A phenylalanine on a loop of the target, a RES family NAD+ phosphorylase, marked the site addressed by a 121-residue nanobody. All structures and binding outcomes described here were model predictions, and experiments might show something different.

Target sequence: MQVWRLCSQKYLSSAFSGIGGMYASRRWNEKGNLIVYTATSRALAAMEYFVNLEPNQAPNDLTMLEAHVPDAEVEQLDLSLLPRNWFEIDNRECQKIGTAWLKSRRSVGLKVPSVPIRGDWNVLLNPSHPDFKQVSITSQEPFFYDERMFRKR

Starting nanobody: QVQLVESGGGLVQPGGSLRLSCAASGIYFHISSMGWYRQAPGKQRELVARSIFPNLIDYADSVKGRFTISRDNDKSTVYLQMNSLKPEDTAVYYCNIEGVDREIPKLYDSWGQGTQVTVSS

In silico complex, binder last:
């Protein structure tokens, strides 16, 4: 399957390292864990990046990375495991679920639901998995948000 | 602390081959992006080749098809295979760990000691 990750050009060399998870927790990881967050489409990757931007500026140094992950290496999260409030900011149950998946090393990727776009999926990747060598970046293209997204109304 | 040790330089005739090694000590080598640089006397240090994790490889136009970057994660070592060497390849060669992440402090911005490559008849 294909996955997408949007990042600043200056962070290209660490975009798939997962090193940020060693120093910060996010929705699906506790601090101290290598993890890569990707999306199942370019549009979703752009939206996931957008919701974390400072509201007053369009970045001009972004690159859209496309990567291939073998379908057999990606599992889907069982949504019945989620608490009803899983989409809330700072949901520690999601962090525990993602961290347990990382430590289990049962798959390279895990499909998880998106918060910004309900019904869409993100894909978590585990750089510590022995089969992570099968993940490959297949494209890198300059990315620009449409200027109308930042237009004052 | 990250330490980088380059080796494998030497004197070689035009058309010859050398294999440079860079032994790294530090954290997370298997996910690290690595690069080779060179500096000729009186010139700026320039990129020769880099391996961006997990699979991207960039070469300077002047070395494409002649040089190959590779790595051995078990040995925490990055290599530069240099074939069809030219007098213009004469320089001190350095390895480096590439990149920073905005979510962490700068941890991996260091240079190795370098290894001399001299191509002459």
């Amino acid at each position: 399957m294909q996955v997408w990750r949007l990042c600043s050009q200056k962070y290209l060399s660490s975009a798939f390292s997962g090193i940020g998870g060693m120093y910060a927790s996010r929705r699906w990881n506790e601090k101290g864990n290598l993890i890569v967050y990707t999306a199942t489409s370019r549009a979703l990757a752009a939206m996931e990046y957008f919701v974390n931007l400072e509201p007053n500026q369009a970045p001009n140094d972004l690159t859209m990375l496309e990567a291939h992950v073998p379908d057999a290496e990606v599992e889907q999260l069982d949504l019945s495991l989620l608490p009803r409030n899983w989409f809330e900011i700072d949901n520690r149950e999601c962090q525990k679920i993602g961290t347990a998946w990382l430590k289990s090393r049962r798959s390279v990727g895990l499909k998880v639901p998106s918060v910004p776009i309900r019904g869409d999926w993100n894909v978590l990747l585990n750089p510590s998995h022995p089969d992570f060598k099968q993940v490959s970046i297949t494209s890198q293209e300059p990315f620009f948000y449409d200027e109308r997204m930042f237009r004052k109304r | 602390q990250v330490q980088l040790v380059e080796s494998g330089g030497g004197l070689v005739q035009p058309g010859g081959s050398l294999r440079l090694s860079c032994a790294a000590s530090g954290i997370y080598f298997h996910i690290s992006s690595m690069g080779w640089y060179r500096q000729a006397p009186g010139k700026q240090r320039e990129l020769v080749a880099r391996s961006i994790f997990p699979n991207l490889i960039d070469y300077a136009d002047s070395v494409k098809g002649r040089f190959t970057i590779s790595r051995d994660n078990d040995k925490s070592t990055v290599y530069l295979q240099m074939n069809s060497l030219k007098p213009e390849d004469t320089a001190v060669y350095y390895c480096n760990i590439e990149g920073v992440d905005r979510e962490i402090p700068k941890l991996y911005d260091s240079w190795g000691q370098g290894t001399q490559v001299t191509v002459s008849s």

Numbering ran sequentially along each chain, without an antibody scheme. That phenylalanine, target F16, formed a hydrophobic patch with F132 and I137, covered by the binder's CDR2 loop. CDR1 lay against target S13, S17 and L34, while CDR3 reached target Y11, I19, Y23 and R26. Each mutant of the binder was compared with the parent sequence, meaning the best design up to that point.

In this model, F to T at position 53 with E to T at position 98 appeared to leave the binder far worse at binding. Binder F53 had rested against target F16, S17 and F132, whereas E98 only grazed target S13. The mutant could not be placed reliably. Trading an aromatic ring for a small polar group plausibly left the patch uncovered, although the two mutations were not tested separately.

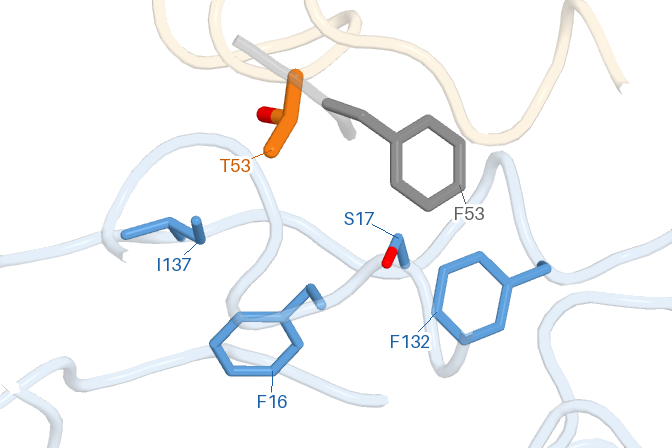
F to T at position 53, overlaid on the parent pose near target F16, S17, F132 and I137, with the old side chain gray, the new one orange and target residues blue. Each close-up shows one of several predicted models, with close polar atoms joined by dashes; the text goes by what most predictions agree on, which may be fewer bonds.

The modeled complex suggested that S to N at position 33 with Y to N at position 108 greatly loosened binding. Binder S33 had sat against target S13 and hydrogen-bonded to its backbone, while binder Y108 had no lasting contact. No dependable binding geometry emerged. Asparagine can also form hydrogen bonds, but it may have been too bulky for so close an approach.

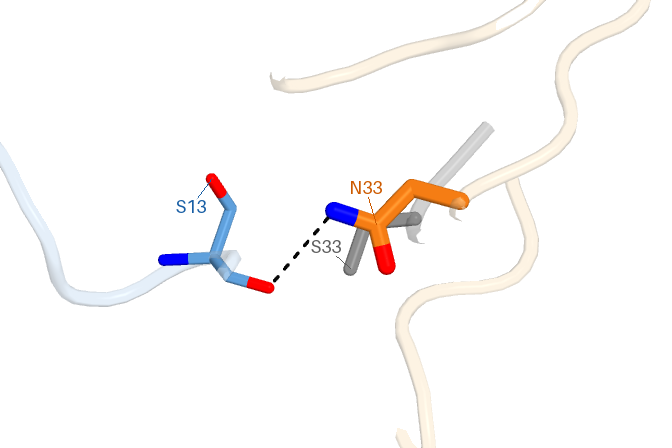
S to N at position 33, beside target S13.

The predicted affinity conferred by P to L at position 54 with D to Y at position 101 trailed far behind that of the parent sequence. Binder P54 had nestled among target F16, F132 and I137, and D101 had touched target I19. The mutant's placement was uncertain. Proline restricts the backbone, so leucine may have preserved hydrophobicity while sacrificing the loop's shape.

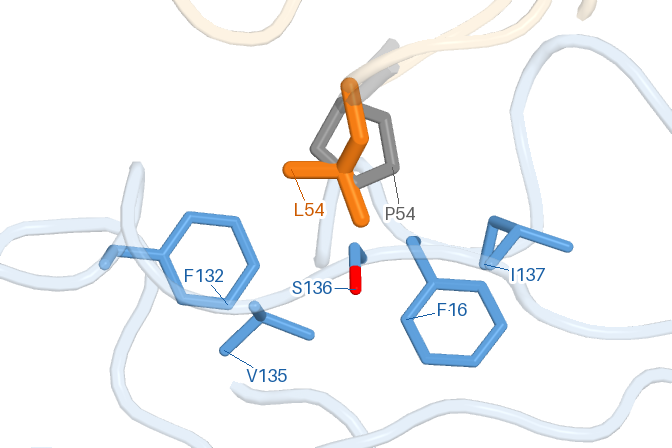
P to L at position 54, with target F16, F132, V135, S136 and I137.

The mutant carrying L to F at position 56 and R to E at position 102 seemed, by prediction, to bind much less strongly than the parent sequence. Binder L56 had contacted target I137, and R102 had lain against target Y11. With no trustworthy pose, the cause stayed open: a rigid ring might have crowded CDR2, or glutamate might have suited the tyrosine less well than long, positive arginine.

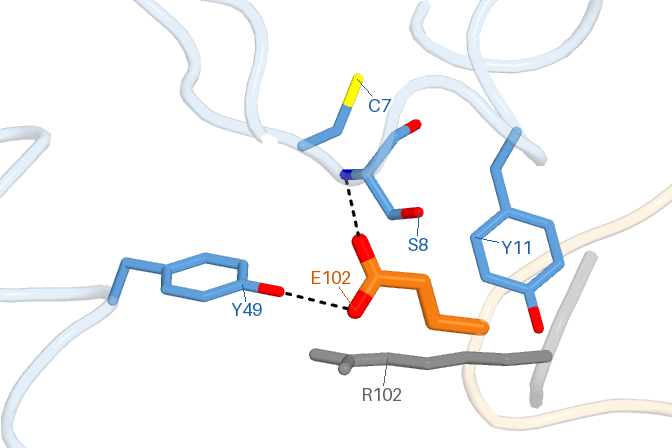
R to E at position 102, with target C7, S8, Y11 and Y49.

In the model, I to T at position 104 with Y to S at position 108 left binding about the same, and the parent sequence was kept. Binder I104 had leaned on target I19 and Y23, whereas T104 merely brushed target Y11. Position 108 remained without steady contact. As the binder shifted, its V100 and D101 lost contacts, but E98 gained a hydrogen bond to target S13 and R102 met target Y23, perhaps in compensation.

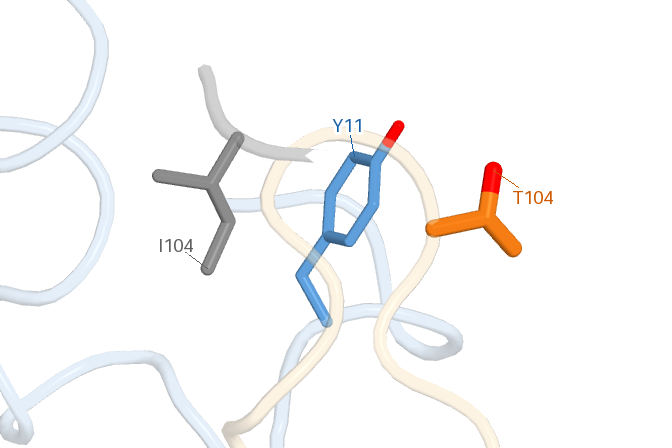
I to T at position 104 near target Y11, with the old binder overlaid on the new pose.

Modeling suggested that N to Q at position 55 with I to F at position 104 sharply loosened binding. Binder N55 had touched target S136 and I137 and hydrogen-bonded to the latter's backbone. The mutant found no convincing pose. Glutamine's extra methylene could have misplaced the amide, or the ring at position 104 could have fitted poorly against target I19 and Y23.

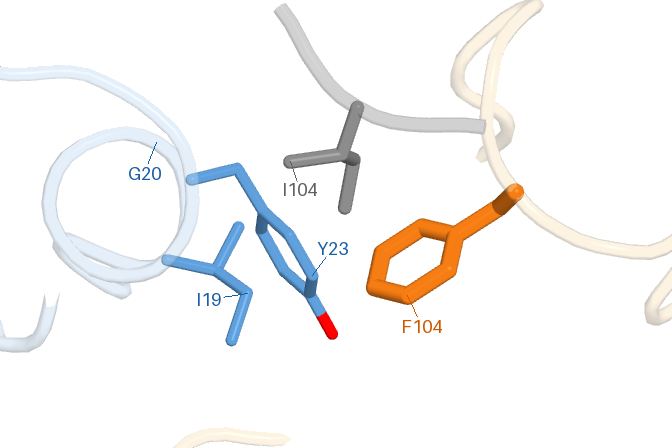
I to F at position 104, overlaid on the parent pose near target I19, G20 and Y23.

With I to T at position 31 and P to I at position 54, computed affinity fell far below that of the parent sequence. Binder I31 had contacted target S17 and L34, and the new contacts could not be assigned with confidence. Threonine offered the target leucine less nonpolar surface, and losing proline may again have disturbed CDR2 over the hydrophobic patch.

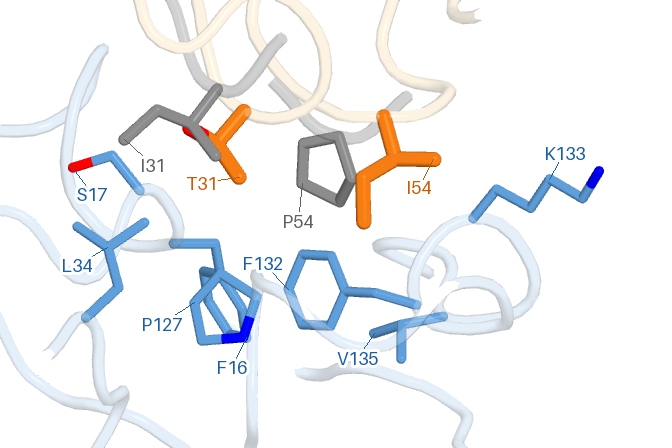
P to I at position 54 and I to T at position 31, with target residues including F16, S17, L34 and F132.

The mutant with Y to M at position 28 and V to Y at position 100 was predicted to bind more strongly, and it became the parent sequence. Binder Y28 had touched target I19 and M22, whereas flexible, nonpolar M28 settled against target L34. Binder Y100 kept valine's contact with target Y11 but lost the backbone hydrogen bond to target S14. Better hydrophobic or aromatic packing may have outweighed that loss, though neither mutation could be credited alone.

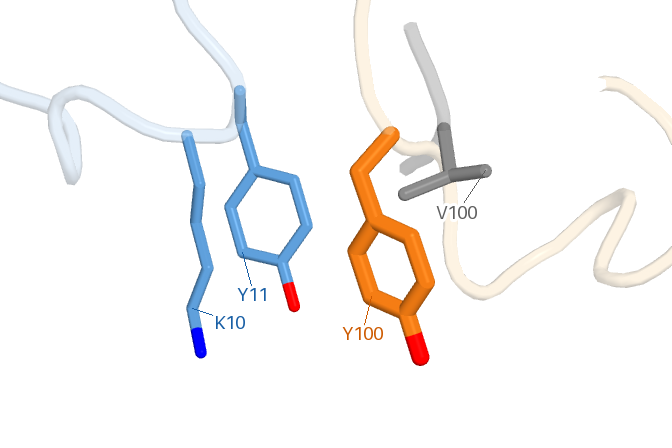
V to Y at position 100, beside target K10 and Y11.

In this model, S to L at position 33 with I to K at position 104 appeared to make binding far worse. Binder L33 lost serine's hydrogen bond and scarcely reached target S13. K104 exchanged packing against target I19 and Y23 for a backbone hydrogen bond to that tyrosine. Despite gains elsewhere, binder N55 and L56 no longer packed against target I137, suggesting that the disturbance had spread to CDR2.

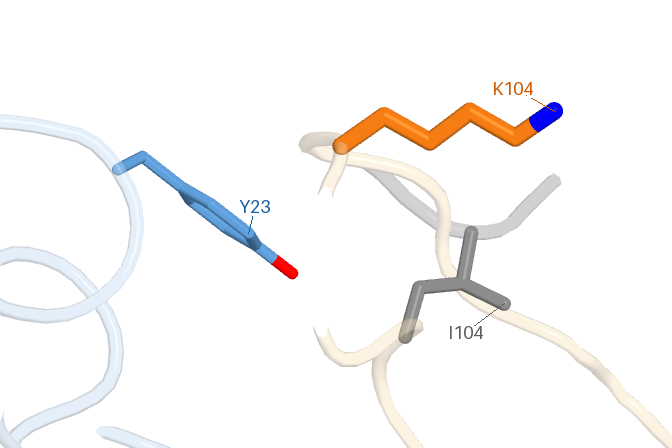
I to K at position 104 near target Y23, with the old binder overlaid on the new pose.

The modeled complex indicated that H to I at position 30 with I to T at position 52 loosened binding greatly. Binder H30 had lacked a steady partner, and I30 only skimmed target P127 and S128. T52 gave up isoleucine's contact with target S13. The pose moved, and although new contacts formed, binder S33 parted from target S13 and binder F53 from target F16. Isoleucine at position 52 may therefore have helped seat its neighbors.

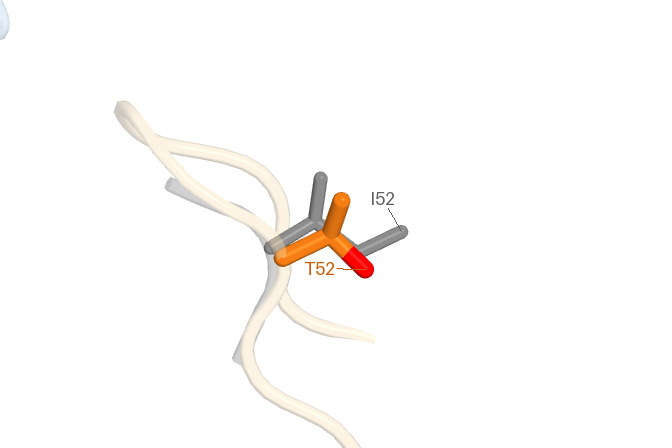
I to T at position 52, with the old binder overlaid on the new pose.

The expected affinity conferred by F to M at position 53 with Y to T at position 100 trailed that of the parent sequence by a wide margin. Where binder F53 had fitted against target F16, S17 and F132, M53 made only glancing contact with target F16 and I137. Binder T100 likewise hardly met target Y11 and S14. Removing both rings probably cost broad packing surfaces that these replacements could not supply.

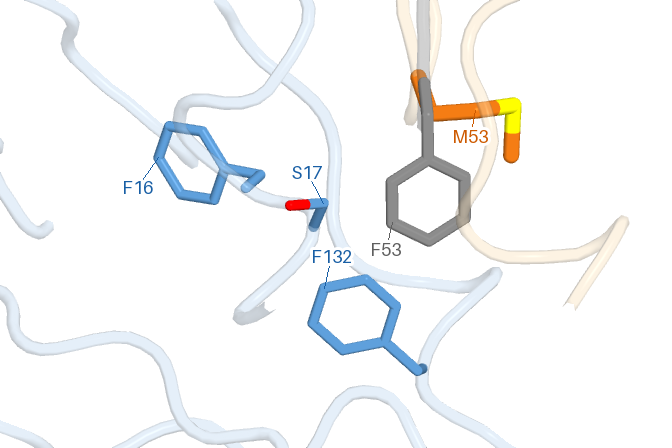
F to M at position 53, with target F16, S17 and F132.

The mutant combining S to P at position 33 and Y to Q at position 100 seemed to bind more strongly in the model, and it became the parent sequence, retaining M28. Binder P33 stayed against target S13 without serine's hydrogen bond. Q100 kept contact with target Y11 and restored the backbone hydrogen bond to target S14. Binder H30 gained a hydrogen bond to the backbone of target P127, and binder P54 and L56 picked up target F132 and L12, respectively, while I104 left target I19. Compact proline and flexible glutamine may together have let the loops settle more closely.

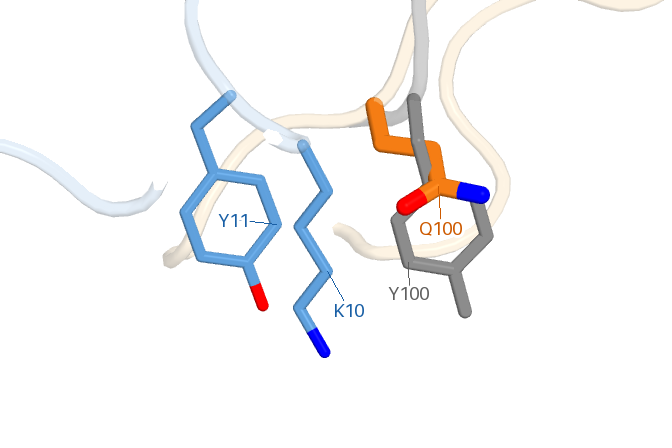
Y to Q at position 100, beside target K10 and Y11.

In the model, P to L at position 33 with I to L at position 104 left the binder far worse at binding. Binder P33 had rested on target S13 and I104 on target Y23, but the mutant had no reliable placement. The result fitted the idea of limited room at position 33, although altered branching at position 104 could also have mattered.

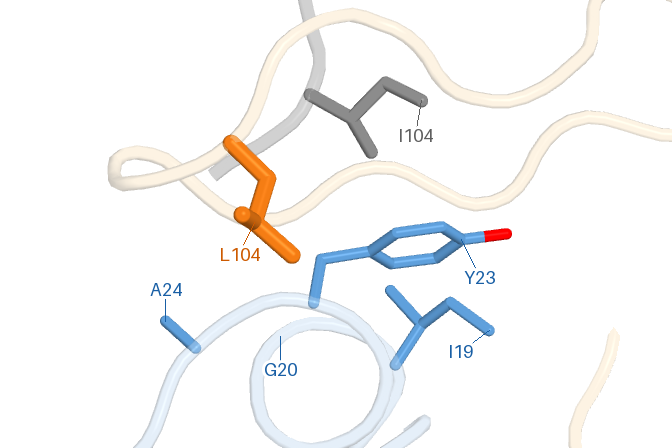
I to L at position 104, with target I19, G20, Y23 and A24.

Modeling suggested that I to L at position 31 with N to V at position 55 severely loosened binding. In the parent sequence, I31 had fitted among target S17, I19 and L34, and N55 had bonded to the backbone of target I137. The mutant's pose was unresolved. Valine's side chain cannot form hydrogen bonds, which offered one explanation, and leucine's different shape offered another.

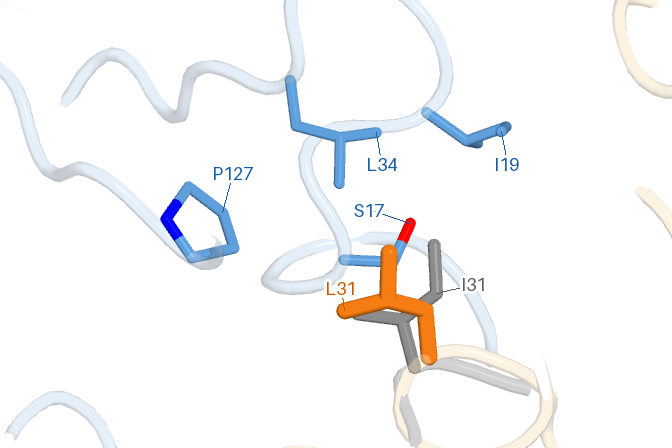
I to L at position 31, overlaid on the parent pose near target S17, I19, L34 and P127.

The predicted affinity conferred by D to E at position 101 with L to V at position 107 lagged far behind that of the parent sequence. Binder D101 had hydrogen-bonded to target S14 and, like L107, touched target I19. Longer E101 only grazed target Y11, and shorter V107 had no steady partner. Binder L56 and E103 also lost target L12 and G20, respectively. Both mutations preserved chemical character, so side-chain length apparently mattered.

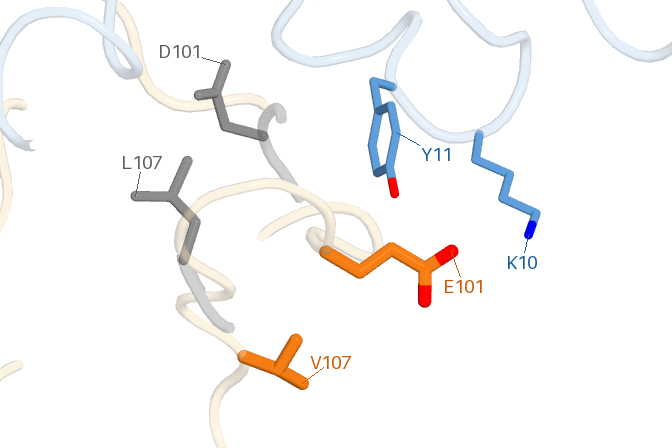
D to E at position 101 and L to V at position 107 near target K10 and Y11, with the old binder overlaid on the new pose.

The best design overall carried Y to M at position 28, S to P at position 33 and V to Q at position 100. It was predicted to bind far better than the starting nanobody, with a confidently modeled interface.

Final sequence: QVQLVESGGGLVQPGGSLRLSCAASGIMFHISPMGWYRQAPGKQRELVARSIFPNLIDYADSVKGRFTISRDNDKSTVYLQMNSLKPEDTAVYYCNIEGQDREIPKLYDSWGQGTQVTVSS

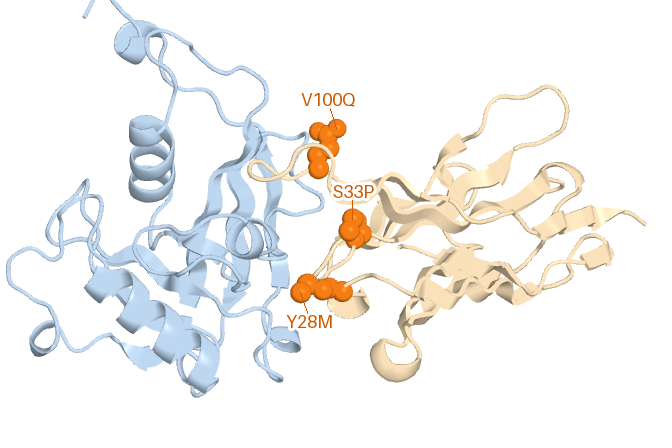
The final complex, with the target pale blue, the binder pale orange and side chains that differ from the start as orange spheres.

The predictions favored a binder that covered target F16, F132 and I137 with an aromatic F53 and a rigid P54, flanked by hydrophobic I52 and L56, with N55 bonding to the target backbone. In CDR1, they favored nonpolar M28 and I31 against target L34, and a compact residue at position 33 against target S13. In CDR3, the preferred arrangement placed Q100 and R102 on target Y11, short D101 at target S14 and L107 on target I19. Binder E103, never mutated, formed a salt bridge with target R26.

Because mutations came in pairs, lessons about single positions remained inferences. Within that limit, the predictions argued against removing the binder's ring at position 53 or proline at 54, putting leucine or asparagine at 33, and assuming that a chemically similar side chain would fit at 31, 55, 101 or 107.